Researcher: A lone arginine borders a largely hydrophobic patch on our target, the nitrate ABC transporter ATPase from Coriobacteriia.

The target sequence is: MFDSTKTMREIATEDPLFAEFLVSKGFPFTVDNPITELVTFDDVVNVRQLDRDAFLAEYVEYRAARA

The starting nanobody is: QVQLVESGGGMVQPGGSLRLSCAASGFDFEFYLMSWVRRAPGKGPEWVSTILVFLDIPYYADSVKGRFTISRDNAKNTLYLQMNSLKPEDTALYYCARDSGADPRGRDFDHWGQGTQVTVSS

Predicted structure:
């Protein structure tokens, strides 16, 4: 489980596939978006009221499909 | 194509109030820093306020802090500036701008509207 207090810029740098997953879910937090330094994954979870565990389980499946 | 259209300007007396609107289209409004910038006659641009739209976090220039309130309505892709306690020095053409940088104090803008005139005079 990655550190969800990291900024989206840190996440996009350390795990580019998760950044791609976020784009596929409608969150364009790429390195070229100016707000990636200002938003964390906790922020995304809170603003959208996501089920954090279910969302990350979808990512695990997304990652496995691309291996 | 990005479009920003300001409205709500007018003439008011000192101490009065106005609410500016900015209709945004052609981009994912929610995922940007959006700013109000003003130009007084014969002067360069002055940053007024910025909002980190996704998190609803506002930032203000010291000259307007406590008097102006920036806000947004994501469903309408609309940015607002509520201006209270207006002073003659607030007279300017007010622009809505999309920030292209990561500085919430607004230093780089890649798109601007045509502006809406605010005139504060006795």
């Amino acid at each position: 489980m990655f550190d969800s207090t990291k900024t989206m810029r840190e996440i996009a740098t350390e795990d580019p596939l998760f950044a791609e997953f976020l784009v596929s879910k409608g969150f364009p937090f790429t390195v070229d978006n100016p707000i990636t330094e200002l938003v964390t994954f906790d922020d995304v979870v809170n603003v959208r009221q996501l089920d954090r565990d279910a969302f990350l389980a979808e990512y695990v499946e997304y990652r496995a499909a691309r291996a | 194509q990005v479009q920003l259209v300001e409205s709500g300007g007018g003439m008011v007396q000192p101490g009065g109030s106005l609410r500016l609107s900015c209709a945004a289209s052609g981009f994912d409004f929610e995922f940007y820093l959006m700013s109000w910038v003003r130009r007084a006659p014969g002067k360069g641009p002055e940053w007024v306020s910025t909002i980190l739209v996704f998190l609803d976090i506002p930032y203000y220039a010291d000259s307007v802090k406590g008097r102006f309130t920036i806000s947004r309505d994501n469903a309408k892709n609309t940015l607002y500036l509520q201006m209270n306690s207006l002073k003659p020095e607030d007279t300017a053409l007010y622009y809505c701008a999309r920030d292209s940088g990561a500085d919430p104090r607004g230093r780089d803008f890649d798109h601007w509207g045509q502006g809406t005139q605010v005139t504060v005079s006795s």

How do they meet?

Modeller: Every structure and binding outcome here is a computed prediction, not a measurement. Numbering runs sequentially along each chain, without an antibody scheme. In the binder's CDR1, Glu30 pairs with that arginine, Arg48, while Phe31 lies against a target loop and Leu33 meets target Leu38. CDR2 brings Leu52, Phe54 and Leu55 to the target's helices, and CDR3 adds Ala102. Each mutant is compared with the template, the best design so far.

Researcher: CDR3's Ser100 only grazes target Pro34. What does S100A do?

Modeller: Predicted binding is stronger, so this becomes the template. Ala100 still just grazes Pro34, but binder Ala102 now reaches target Leu38. Removing the hydroxyl may let the loop settle closer.

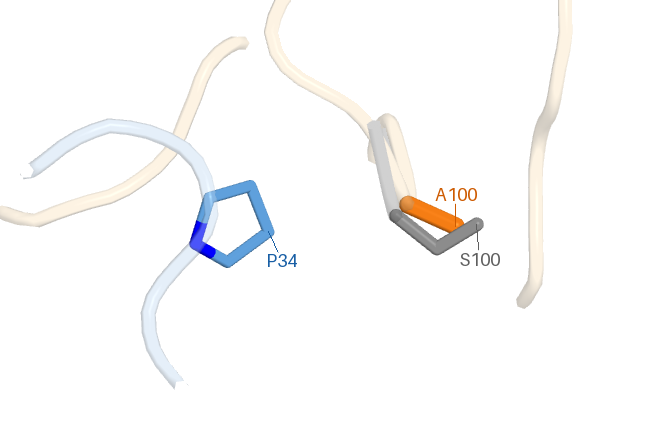
S100A beside target Pro34, with the old side chain gray, the new one orange and the target blue. The close-ups each come from a single predicted structure, whose polar contacts are dashed; the text follows the consensus of the predictions, so the two can differ.

Researcher: Binder Phe54 nestles among target Phe27, Phe29, Val39, Val44 and Val47, while Ala102 meets target Glu37 and Leu38. What about F54L+A102G?

Modeller: The pair weakens predicted binding. Leu54 loses Phe27 and Val44, and Gly102 only brushes target Pro34 and Leu38. Both smaller residues probably bury less surface, though this mutant cannot apportion the cost.

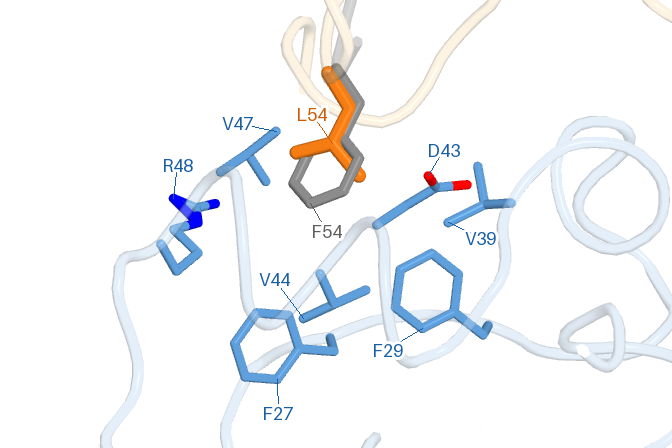
F54L among target Phe27, Phe29, Val39, Val44 and Val47.

Researcher: F54V+L55R changes that ring and its neighbour, which rests against target Asp43. How does it fare?

Modeller: Predicted binding is far weaker. Arg55 gains a salt bridge to Asp43 and a hydrogen bond to target Leu38's backbone, but Val54 reaches only target Asp43 and Val47. The polar gains apparently cannot replace the lost hydrophobic packing.

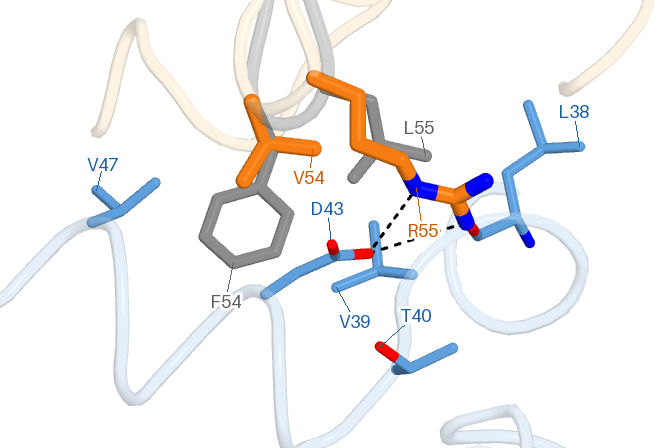
F54V+L55R near target Leu38, Asp43 and Val47, with the old binder laid onto the new pose.

Researcher: And F54L alone, in the same hydrophobic pocket?

Modeller: Much weaker binding is predicted. Leucine again misses target Phe27 and Val44, and binder Phe31 loses its backbone hydrogen bond to target Asn33. The pocket seems to need the ring's shape as well as its hydrophobicity. The contacts don't explain why F54L+A102G suffers less.

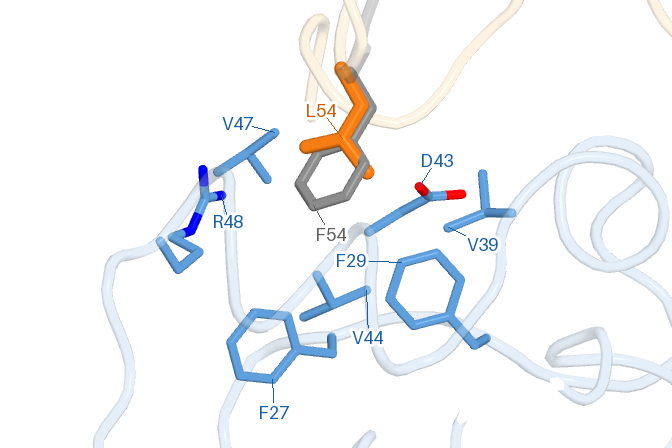
F54L with target Phe27, Phe29, Val39, Val44 and Val47.

Researcher: Binder Tyr32 skims target Ile35, and Leu52 contacts target Ile35 and Leu38. What follows from Y32A+L52V?

Modeller: Predicted binding strengthens, and both changes carry forward. Val52 keeps only Ile35, but binder Phe31, Leu33 and Leu55 gain target Ile35, Pro34 and Val39, respectively. Trimming bulk may let these neighbours approach, although neither change can be credited alone.

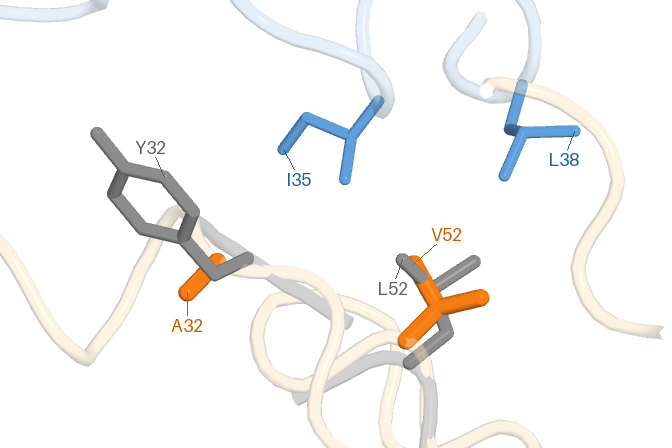
Y32A+L52V beside target Ile35 and Leu38.

Researcher: What happens with F54W, where the binder's phenylalanine sits among the target's valines and aromatic rings?

Modeller: Predicted binding becomes far weaker, and no reliable pose emerges. Tryptophan's double ring is probably too large for the pocket.

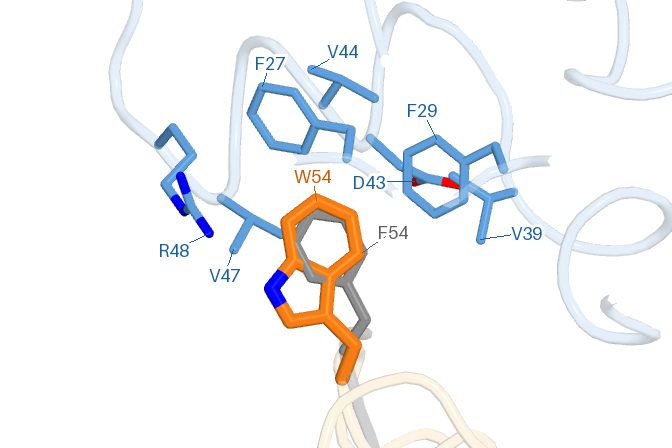
F54W with target Phe27, Phe29, Val39, Val44 and Val47.

Researcher: Binder Phe31 touches target Phe27, Pro28, Phe29 and Ile35, with a backbone hydrogen bond to Asn33. What does F31L give?

Modeller: Much weaker predicted binding. Leu31 keeps Pro28, Phe29 and Ile35 but loses Phe27 and the hydrogen bond, and binder Phe54 also loses Phe27. A flat ring may be what seats CDR1 against this target loop.

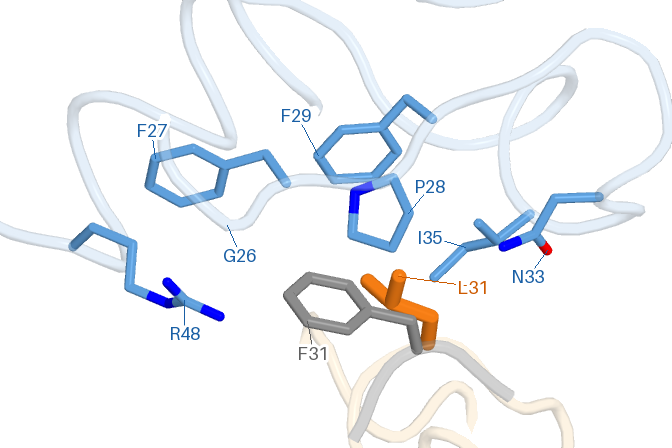
F31L near target Phe27, Pro28, Phe29, Asn33 and Ile35.

Researcher: Binder Glu30 forms the salt bridge with target Arg48. How about E30W?

Modeller: This mutant is predicted to bind far more weakly. Trp30 leans on target Val47, but the salt bridge is gone. Charge pairing seems to matter more at this edge than added hydrophobic surface.

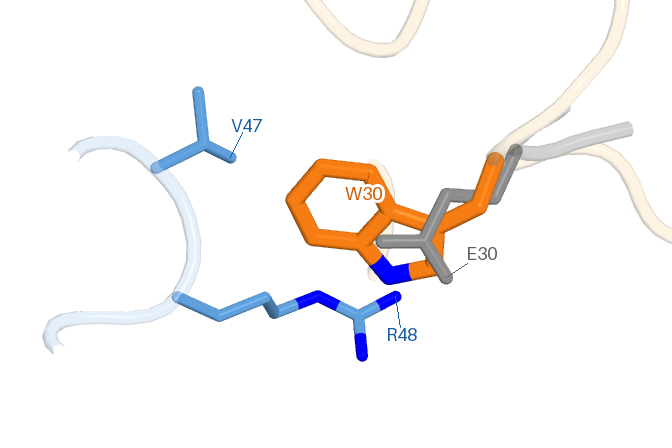
E30W beside target Val47 and Arg48.

Researcher: CDR3's Asp99 makes only glancing contact with target Pro34. And D99P?

Modeller: Stronger binding is predicted, making this the template. Pro99 remains marginal itself, but binder Leu33, Val52 and Ala102 gain target Ile35, Leu38 and Pro34, respectively. Some contacts lapse, including binder Phe54's with target Phe29. Proline restricts the backbone and may hold CDR3 in a suitable shape; removing the charge could also contribute.

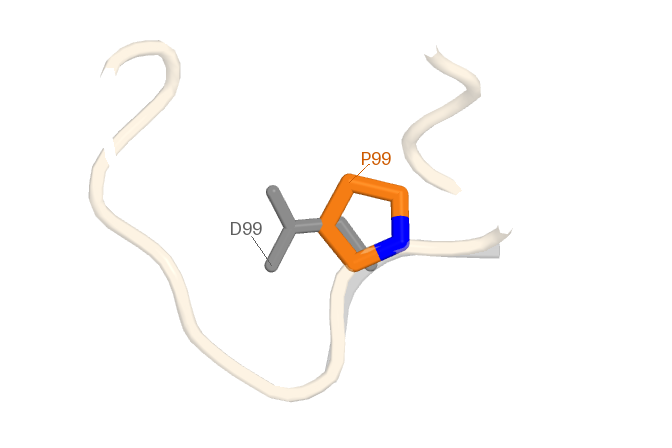
D99P, with no target residue close enough to be drawn.

Researcher: Binder Phe54 now contacts target Phe27, Val39, Val44 and Val47. What does F54D do?

Modeller: It makes predicted binding far weaker, and the binder cannot be placed with confidence. Burying a carboxylate among nonpolar side chains would likely strip away its water with little in return.

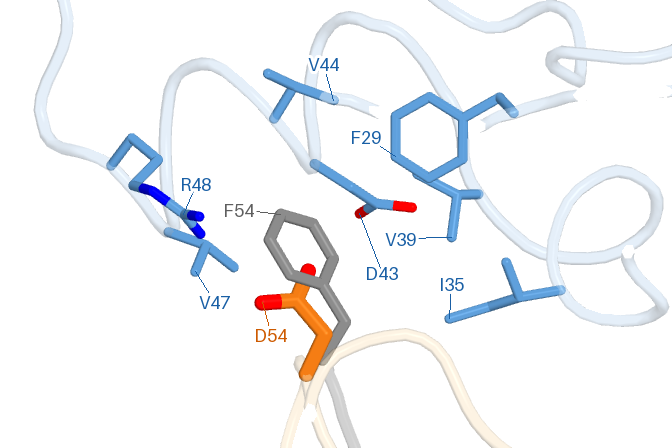
F54D laid onto the earlier design's pose, near target Phe29, Val39, Val44 and Val47.

Researcher: Binder Leu55 lies against target Val39 and Asp43. What about L55Y?

Modeller: Predicted binding is much weaker, with no dependable pose. Tyrosine's longer, rigid side chain may not fit beside the target helix.

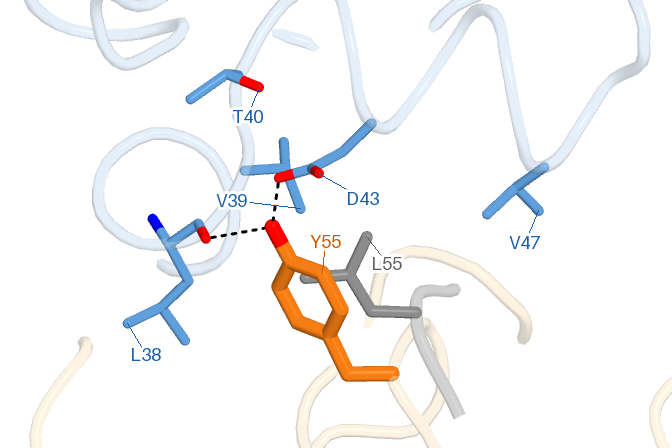
L55Y near target Leu38, Val39, Thr40 and Asp43.

Researcher: Binder Ala102 currently meets target Pro34 and Glu37. How does A102G fare alone?

Modeller: Predicted binding is essentially unchanged, so the template keeps alanine. Gly102 just skims target Pro34 and Leu38, while binder Pro104 picks up Leu38, perhaps offsetting the missing methyl group.

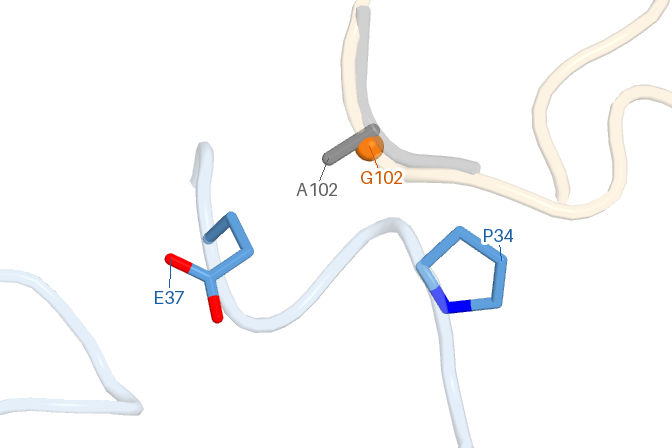
A102G beside target Pro34 and Glu37.

Researcher: Binder Phe31 covers target Phe27, Pro28 and Phe29, and Val52 touches target Ile35 and Leu38. What comes of F31N+V52L?

Modeller: Far weaker predicted binding, without a trustworthy pose. Earlier templates accommodate Leu52, so I suspect the small, polar Asn31, but the changes are not separated here.

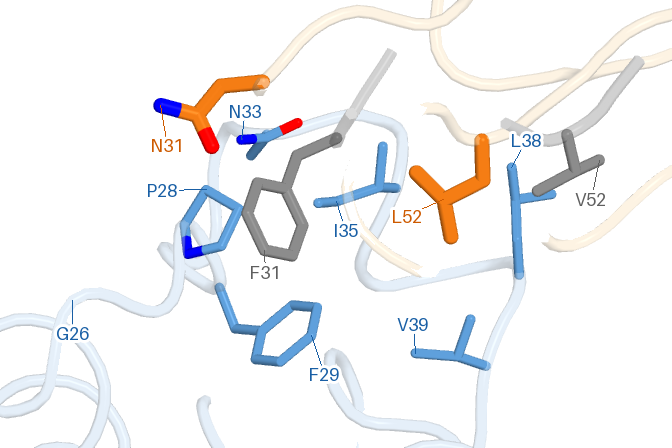
F31N+V52L near target Pro28, Phe29, Ile35 and Leu38.

Researcher: F54L+F109L changes the pocket ring and a CDR3 residue with no lasting target contact. What is the result?

Modeller: Binding is predicted to be much weaker. Leu54 trades target Phe27 and Val44 for Phe29 and Ile35, while Leu109 still has no consistent partner. Given how F54L behaves alone, it plausibly accounts for the loss.

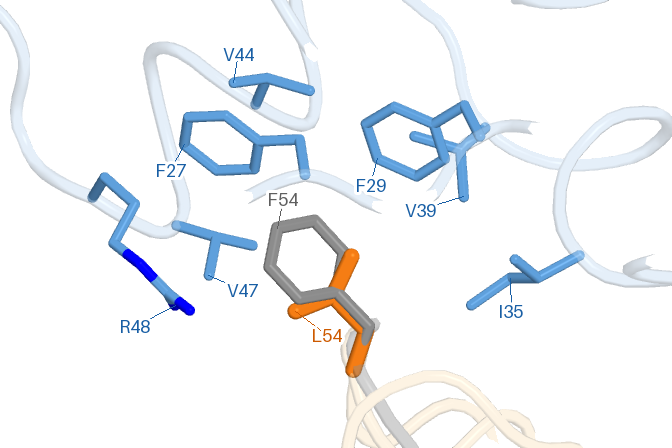
F54L among target Phe27, Phe29, Ile35, Val39, Val44 and Val47.

Researcher: Binder Leu33 spans target Pro34, Ile35 and Leu38, next to the loop that Phe31 covers. And F31E+L33V?

Modeller: Predicted binding is far weaker, and the pose is unresolved. A charged glutamate probably suits that nonpolar loop poorly, and the shorter valine may add to the cost.

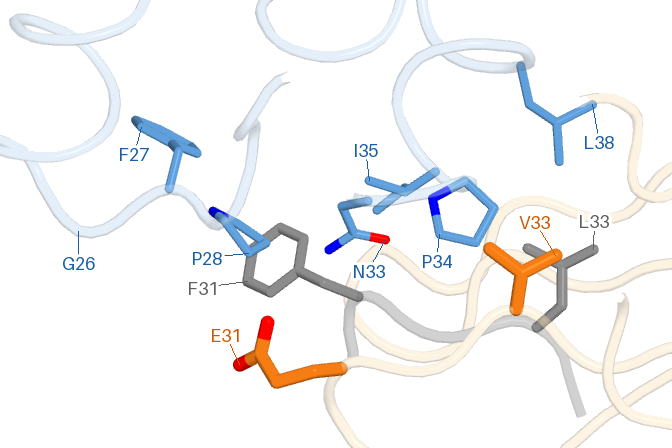
F31E+L33V near target Phe27, Pro28, Pro34, Ile35 and Leu38.

Researcher: At those same positions, facing the target's loop and helix, what does F31Y+L33N do?

Modeller: It greatly weakens predicted binding. The pose shifts: Tyr31 holds only target Pro28, Asn33 of the binder has no stable contact, and the salt bridge to target Arg48 breaks. Both changes add polar groups against hydrophobic surface, so either could be responsible.

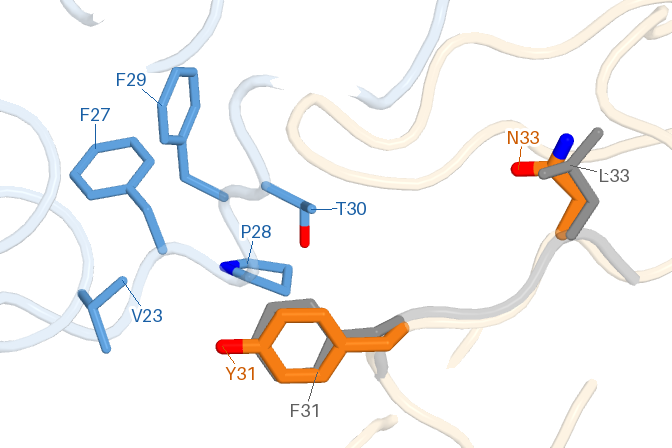
F31Y+L33N near target Phe27, Pro28 and Phe29, with the old binder laid onto the new pose.

Researcher: What about L33V alone, where the binder's leucine touches target Pro34, Ile35 and Leu38?

Modeller: Weaker binding is predicted. Val33 retains only Ile35, and binder Ala102 loses Pro34, so valine seems too short. The loss is smaller than with F31E+L33V, suggesting that F31E carries its own cost.

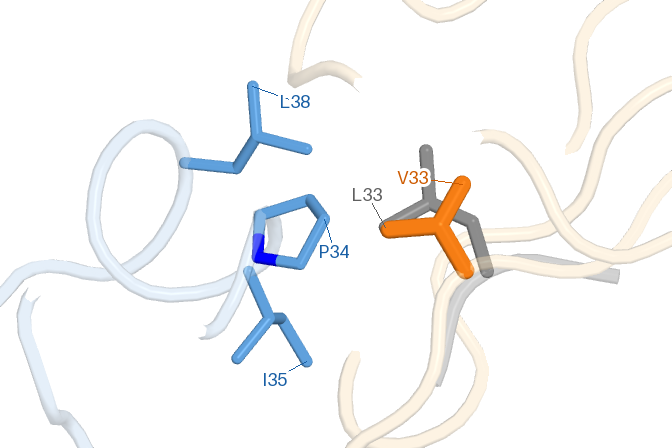
L33V beside target Pro34, Ile35 and Leu38.

Researcher: Binder Asp28 lightly brushes target Pro28. How does D28L compare?

Modeller: Predicted binding stays about level, and the template stands. Leu28 does rest against Pro28, but this peripheral contact probably buries too little to matter.

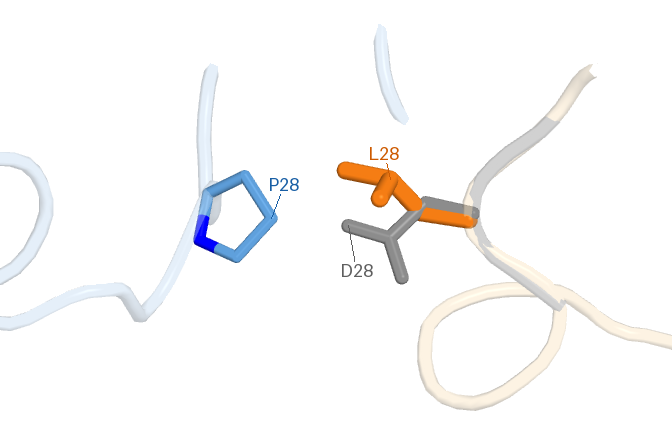
D28L beside target Pro28.

Researcher: Binder Ala32 now has no persistent contact with the target. What does A32Y do?

Modeller: It leaves predicted binding much the same, so alanine stays. Tyr32 contacts target Asn33 without evident benefit. This hints that L52V matters more in Y32A+L52V, though the template has since changed.

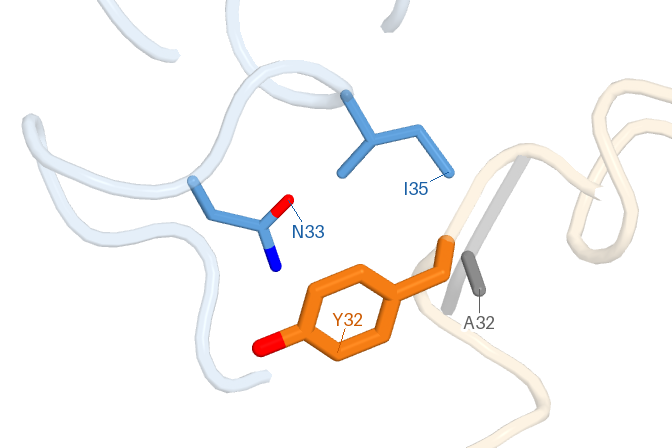
A32Y beside target Asn33 and Ile35.

Researcher: Which design ranks best overall?

Modeller: The one carrying Y32A+L52V+D99P+S100A, whose predicted binding is far stronger than the starting nanobody's, with a confidently modelled interface.

Its sequence is: QVQLVESGGGMVQPGGSLRLSCAASGFDFEFALMSWVRRAPGKGPEWVSTIVVFLDIPYYADSVKGRFTISRDNAKNTLYLQMNSLKPEDTALYYCARPAGADPRGRDFDHWGQGTQVTVSS

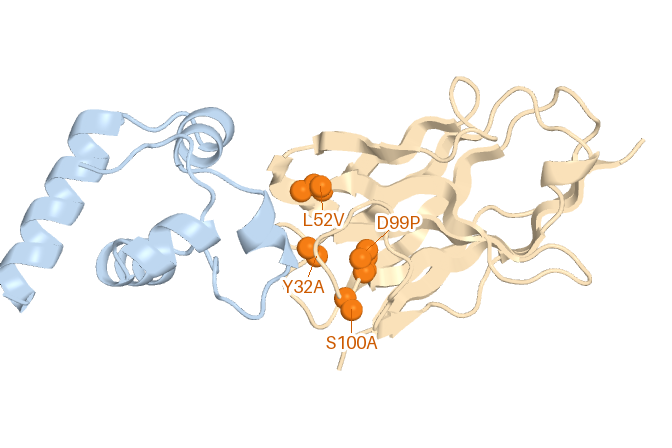
The final complex, with the target pale blue, the binder pale orange and side chains that differ from the start as orange spheres.

Researcher: So what does this target want from a binder?

Modeller: The predictions favor two phenylalanine anchors: binder Phe31 against the target's Phe27, Pro28 and Phe29, and binder Phe54 among target Phe27, Val39, Val44 and Val47. Leucine falls short at both, and position 54 also disfavors tryptophan and aspartate.

Around these anchors, they favor Glu30 pairing with target Arg48, Leu33 reaching across target Pro34, Ile35 and Leu38, and Leu55 beside target Val39 and Asp43. Compact residues appear to help the surfaces meet: Pro99, Ala100 and probably Val52. Binder positions 28, 32 and 102 tolerate the alternatives considered. For strong predicted binding, avoid resizing the anchors or making them polar, shortening Leu33, putting a bulky ring at position 55, or trading the salt bridge for hydrophobic contact.